The target was the Halobacterial output domain-containing protein from Natronomonas.

Target sequence: MLMSVLGEIVEAIAEAKGVDSAELEIQLQEYVDTDAIRSLVAHQGDSWSLQFETPNHIVRVTGHNVVIVDGSERQRLA

Starting minibinder sequence: SKYLSLQIEVVEVEDSEYKNAKEGEVVESFNNVEDKDGKRYNVPAEIVKKDGKYFVTFRIPYSKKFLLEILKALVDGGYLRFLN

Structure prediction before any mutation:
Amino acid sequence: MLMSVLGEIVEAIAEAKGVDSAELEIQLQEYVDTDAIRSLVAHQGDSWSLQFETPNHIVRVTGHNVVIVDGSERQRLA
Amino acid sequence: SKYLSLQIEVVEVEDSEYKNAKEGEVVESFNNVEDKDGKRYNVPAEIVKKDGKYFVTFRIPYSKKFLLEILKALVDGGYLRFLN
């Protein structure tokens, strides 16, 4: 079963906080356009990187299916 | 005051001044981008050398975050001009 990119971002943030993702209540749409993220991931090009802030973290998502939180790789979709 | 940062690799760099740039250097900065139809977007852009490659970085205000998809498509298609 493939996890959505938004689910992978939430998982990465939860890992950085040291909590289970099931316990994390974050509304990503408050910090970033989640529809734009889905569109970037669906785009054929993979040479992009998007960075945004949540209250306690800097999150980066790359076209190579990597989620980075506070400079540390947390999730790889493949 | 919140910003999103979109970074996209620029693959066709022929300018000799870009080739002389040091790793991590901002080689150019712009305040506006213009598409092929002449529409302008007031979005700061920087070209940075990283790992022997060149990247354009856009700082997109949260109020304009829907521009992410548009800017990516225009950069990937080679349709943006960068202006001050």

Every structure and every change in binding described here was computed rather than measured.

## Mutant 1: K65R

K65, in the binder's second helix, hydrogen-bonded to the backbone of target Q29 and lay against target V32. With K65R, predicted association was on par with the reference, the best design so far and here the starting sequence. Arginine traded both contacts for packing against target D33, apparently an even exchange. Lysine stayed.

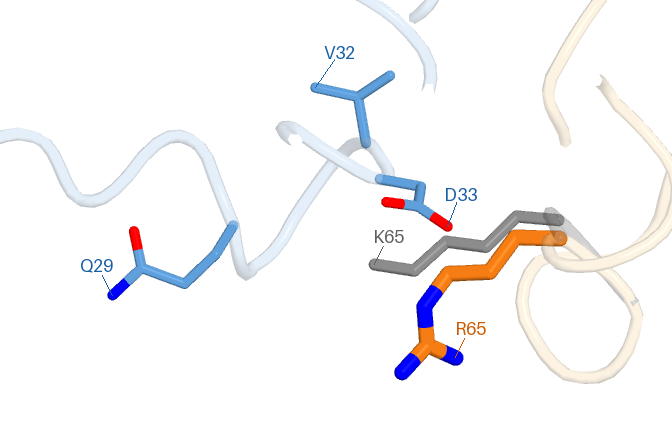
K65R beside target Q29, V32 and D33, with the old side chain gray, the new one orange and target residues blue. Each close-up shows one of several predicted models, with close polar atoms joined by dashes; the discussion ignores those that don't recur across predictions.

## Mutant 2: Y62Q

Binder loop residue Y62 hydrogen-bonded to the backbone of target Q29 and rested on target Y31. Y62Q was predicted to improve binding, and it became the reference. Glutamine bonded to the backbone of target Y31 instead, while binder L68 and L71 gained contact with target D35 and A36, respectively. A slimmer side chain able to donate and accept hydrogen bonds may have let the neighboring helix settle closer.

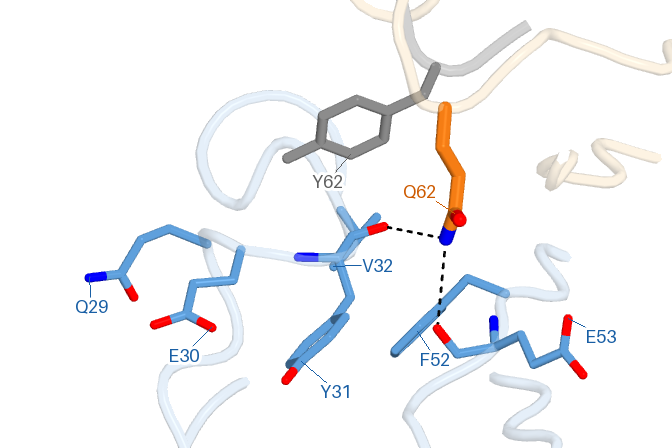
Y62Q with target Q29 to V32, F52 and E53.

## Mutant 3: L4R+L6W+I8M+E9F

In the binder's first strand, L4 touched target V32 and F52, L6 touched target L40 and L50, I8 grazed the target, and E9 paired backbones with target S47. One would expect this mutant to bind far more weakly than the reference, and it was dropped.

The pose changed: M8 paired with target Q51, F9 covered target L40, W48 and L50, W6 made only glancing contact, and R4 made none that lasted. Placing charge and extra bulk against a hydrophobic patch plausibly pushed the strand out of register.

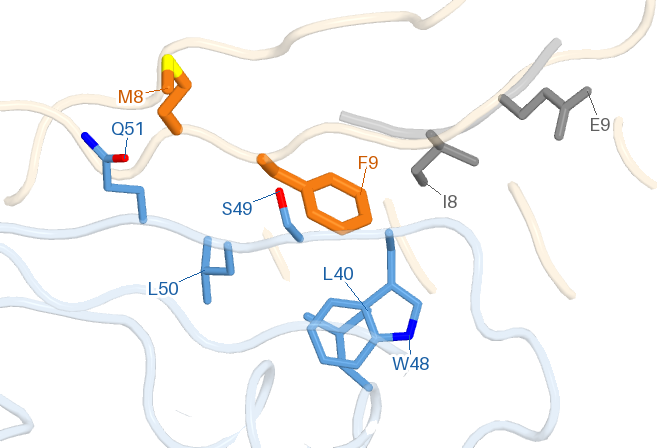
E9F and I8M with target L40 and W48 to Q51, the old binder laid onto the new pose.

## Mutant 4: L4I+V75Y

Binder L4 lay against target V32 and F52, and V75, in the second helix, against target H43. The sequence containing L4I+V75Y bound more tightly in the prediction and became the reference. I4 kept target V32 and swapped F52 for L50, while Y75 still met target H43. Isoleucine suits strands, and tyrosine offers a broad face to histidine, so either could have helped.

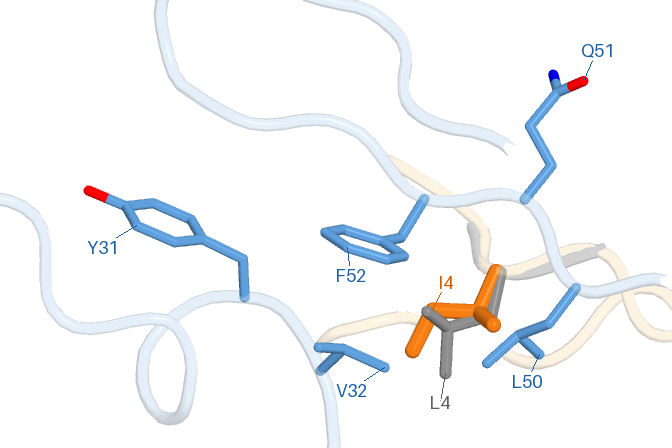
L4I with target Y31, V32 and L50 to F52.

## Mutant 5: Q7T+I8L+Q62F+Y75N

On the binder's strand, Q7 paired with target S49 and I8 brushed target S47 and W48. Binder Q62 bonded to the backbones of target Y31 and E53, and Y75 touched target H43. If these mutations were made, binding would be expected to suffer, so none was kept.

T7 preserved the pairing and L8 reached target W48. F62 spread over target E30 to V32 without hydrogen bonds, and N75 left target H43. These losses may have outweighed the added packing.

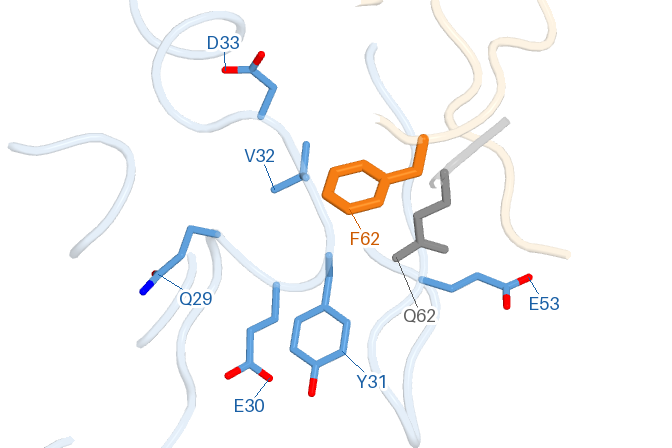
Q62F with target Q29 to D33 and E53.

## Mutant 6: L6I+N20D+L71E+Y75K

Binder L6 contacted target L40 and L50, L71 in the second helix contacted target A36 and L40, and Y75 met target H43. N20, in the first helix, had no stable contact. Predicted association was strongly disfavored for this mutant, and the reference stood. No reliable pose emerged. One plausible cause was L71E, since a carboxylate is costly to bury against nonpolar side chains, but it was not tested alone.

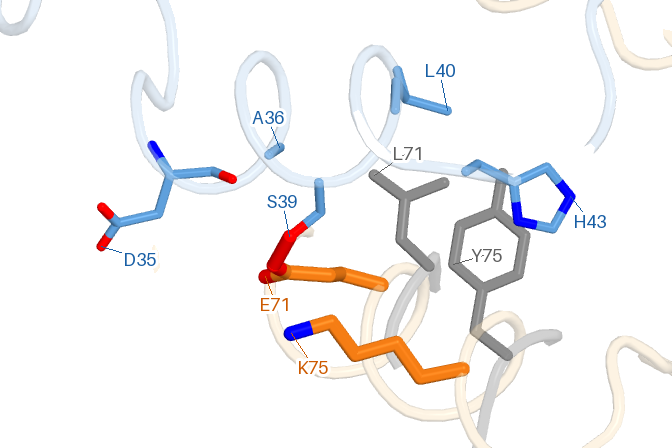
L71E and Y75K with target D35, A36, S39, L40 and H43.

## Mutant 7: F55W+Q62M+L67F+L68F

Binder F55, in the fifth strand, grazed target S47, and Q62 bonded to the target backbone. In the second helix, L67 touched target A36 and L50, and L68 touched target D35 and A36. These mutations were predicted to impair binding severely and were discarded.

The pose shifted. W55 remained marginal, M62 lacked the hydrogen bonds, F68 lay on target D33 and A36, and F67 and Y75 lost their hold. Adjacent aromatic rings may have been too bulky for the helix to seat as before.

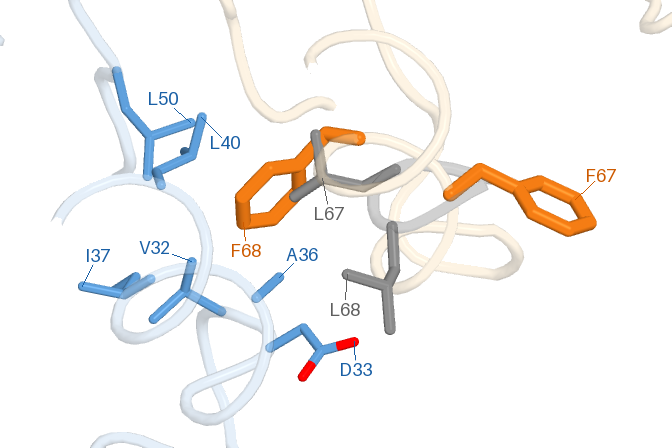
L68F and L67F with target V32, D33, A36, I37, L40 and L50, the old binder laid onto the new pose.

## Mutant 8: D76E

D76, in the binder's second helix, had no lasting target contact. One would expect the D76E variant to bind about as tightly as the reference, which was retained. Despite small contact gains elsewhere, glutamate also failed to engage, presumably still too distant in this pose.

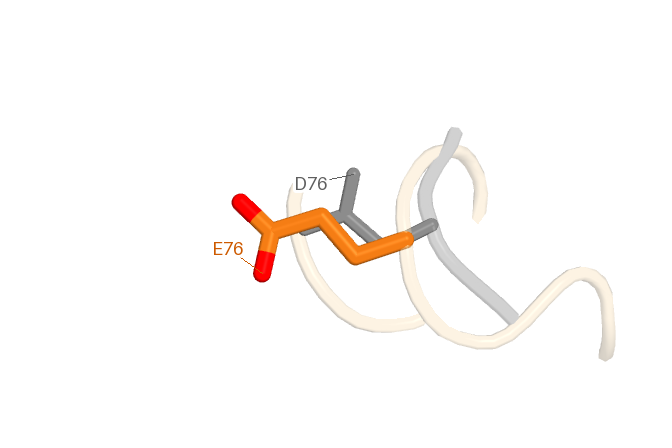
D76E, with no target residue close enough to draw.

## Mutant 9: L6F+E69K+K72A+D76E

Binder L6 sat on target L40 and L50, while E69, K72 and D76 in the second helix had no persistent contacts in the reference. The mutated sequence was modelled to bind more tightly and became the new reference.

The pose shifted, with F6 still covering target L40 and L50. K69 touched target D33 and formed a salt bridge with D35, and A72 met target L40. E76 now hydrogen-bonded to target S39 and the L40 backbone, and lay against H43. Some contacts went, including that of binder L67 with target A36.

Reversing the charge at 69 suited the acidic target surface, and shortening 72 may have let the helix approach. Since D76E alone had been neutral, its new contacts apparently depended on the accompanying mutations.

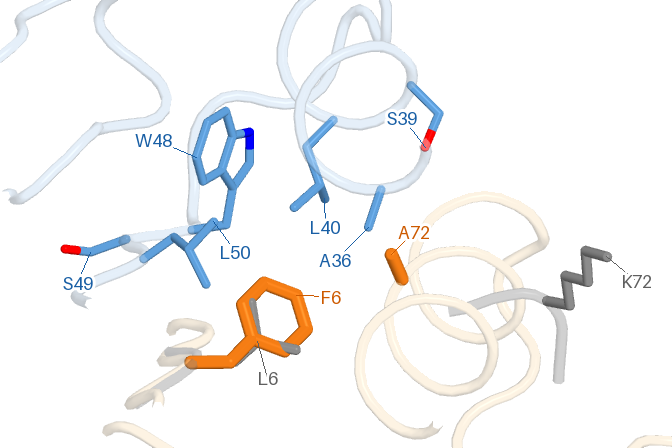
L6F and K72A with target A36, S39, L40 and W48 to L50.

## Mutant 10: E9S+Q62K+F66H+Y75P

Binder E9 paired with target S47, Q62 bonded to the target backbone, and F66 in the second helix skimmed target D33. Y75 now lay against target L40, H43 and W48 and hydrogen-bonded to S47. With these mutations, predicted binding would be badly compromised, so the reference stood.

S9 and H66 behaved much like their predecessors, but K62 lost the hydrogen bonds and P75 disengaged. Proline both removed the aromatic ring and could have distorted the helix, making it a likely contributor.

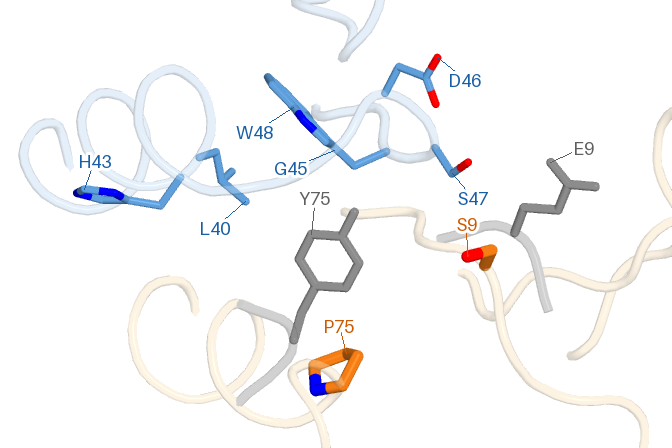
Y75P and E9S with target L40, H43 and G45 to W48.

## Mutant 11: E14I+S63E

Binder loop residues E14 and S63 made no steady contact with the target. For E14I+S63E, computed association was level with the reference, and neither was adopted. The new side chains also stayed clear of the target, which likely explained the tolerance.

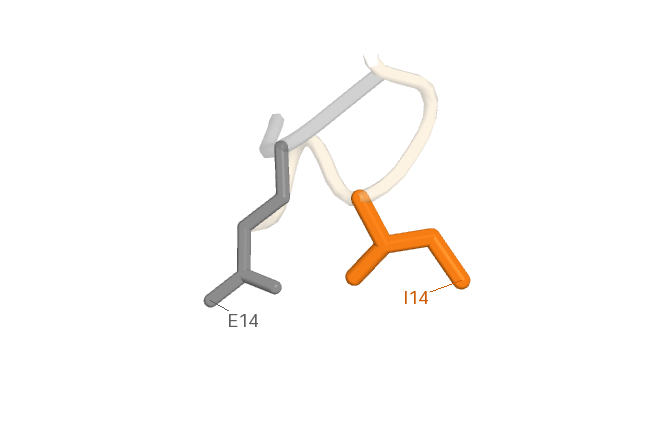
E14I, with no target residue near enough to draw.

## Mutant 12: Y75F

Binder Y75 contacted target L40, H43 and W48 and hydrogen-bonded to target S47. Y75F made little difference to predicted binding, and tyrosine stayed. Phenylalanine kept the packing without the hydrogen bond, suggesting that the ring mattered more than its hydroxyl.

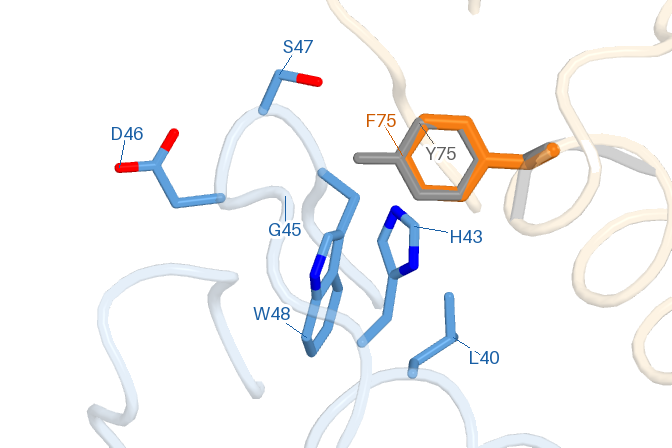
Y75F with target L40, H43 and G45 to W48.

## Mutant 13: K65Q+F66I

Binder K65 rested on target V32, and F66 skimmed target D33. One would expect K65Q+F66I to bind about as tightly as the reference, which was unchanged. I66 remained peripheral, while Q65 kept target V32 and bonded to the backbones of target Q29 and D33. Exposed hydrogen bonds may gain little because they replace bonds to water.

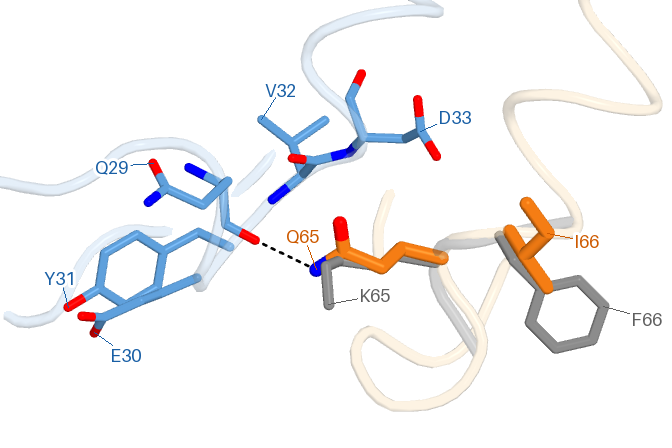
K65Q and F66I with target Q29 to D33.

## Mutant 14: L74F

L74, in the binder's second helix, had no stable target contact. The sequence containing L74F bound more loosely in the prediction and was set aside. F74 did not engage either, so the effect seemed indirect. Binder Q62 lost its bond to target E53, and K65 and L68 lost target V32 and L50, although other packing appeared. The larger ring may have disturbed how the helix sat within the binder.

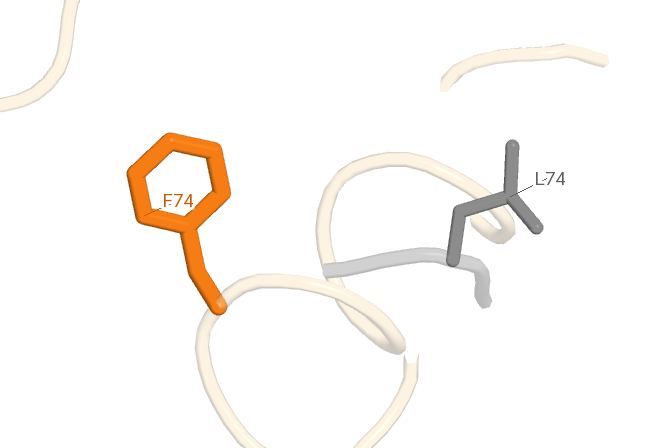
L74F, the old binder laid onto the new pose, with no target residue close enough to draw.

## Mutant 15: E9D

Binder E9 paired backbones with target S47. If E9D were made, binding would be expected to stay essentially untouched, so glutamate remained. Aspartate kept the pairing and added packing against target S47. The shorter side chain was presumably tolerated because the main chain supplied the bonding.

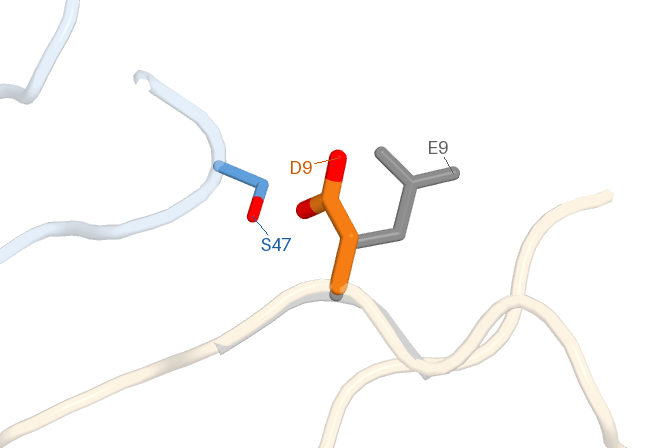
E9D with target S47.

## Mutant 16: K2L+F6H+L68S+K69A

Binder loop residue K2 touched target E53, F6 covered target L40 and L50, L68 met target D33, A36 and L50, and K69 formed a salt bridge with target D35. Predicted association for this mutant was heavily disfavored, and it was not kept. No dependable pose was found. Making positions 6 and 68 polar while removing lysines near target acids probably undermined both hydrophobic and electrostatic contacts.

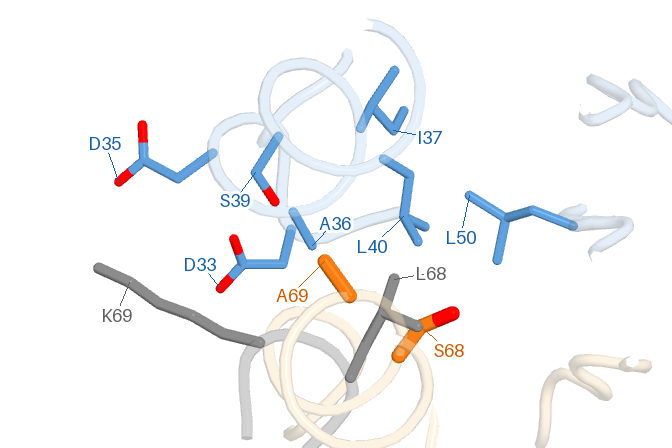
K69A and L68S with target D33, D35, A36, I37, S39, L40 and L50, the variant laid onto the earlier design's pose.

## What the target wanted

The best design was mutant 9, carrying L4I+L6F+Y62Q+E69K+K72A+V75Y+D76E and predicted to bind far better than the start.

Final sequence: SKYISFQIEVVEVEDSEYKNAKEGEVVESFNNVEDKDGKRYNVPAEIVKKDGKYFVTFRIPQSKKFLLKILAALYEGGYLRFLN

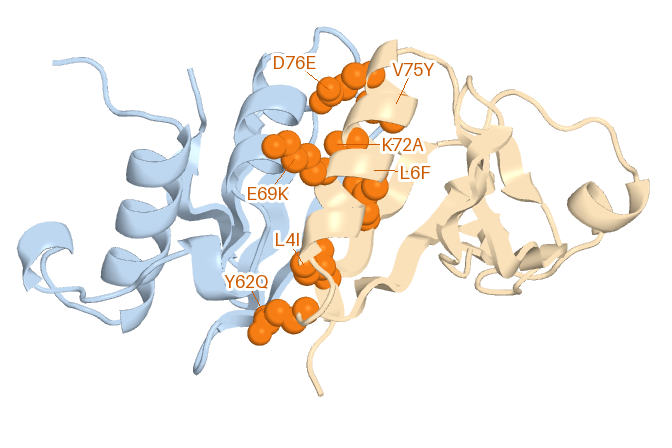
The final complex, with the target pale blue, the binder pale orange and side chains that differ from the start as orange spheres.

The predictions favored a binder strand whose residues 5, 7 and 9 paired backbones with target Q51, S49 and S47, beside hydrophobic side chains at 4, 6 and 68 covering target V32, A36, L40 and L50. They also favored glutamine at binder position 62 for the target backbone, and an aromatic ring at 75 against target L40, H43 and W48. Lysine at 69 facing target D35, alanine at 72 over target L40 and glutamate at 76 reaching target S39 were favored as a group with F6. Binder positions 9, 14, 63, 65 and 66 tolerated substitution.

The predictions argued against phenylalanine at binder position 74. With less certainty, because the mutations came in combinations, they also argued against charged or polar residues at 4, 6, 68 and 71, paired aromatics at 67 and 68, and loss of the glutamine at 62 or the ring at 75.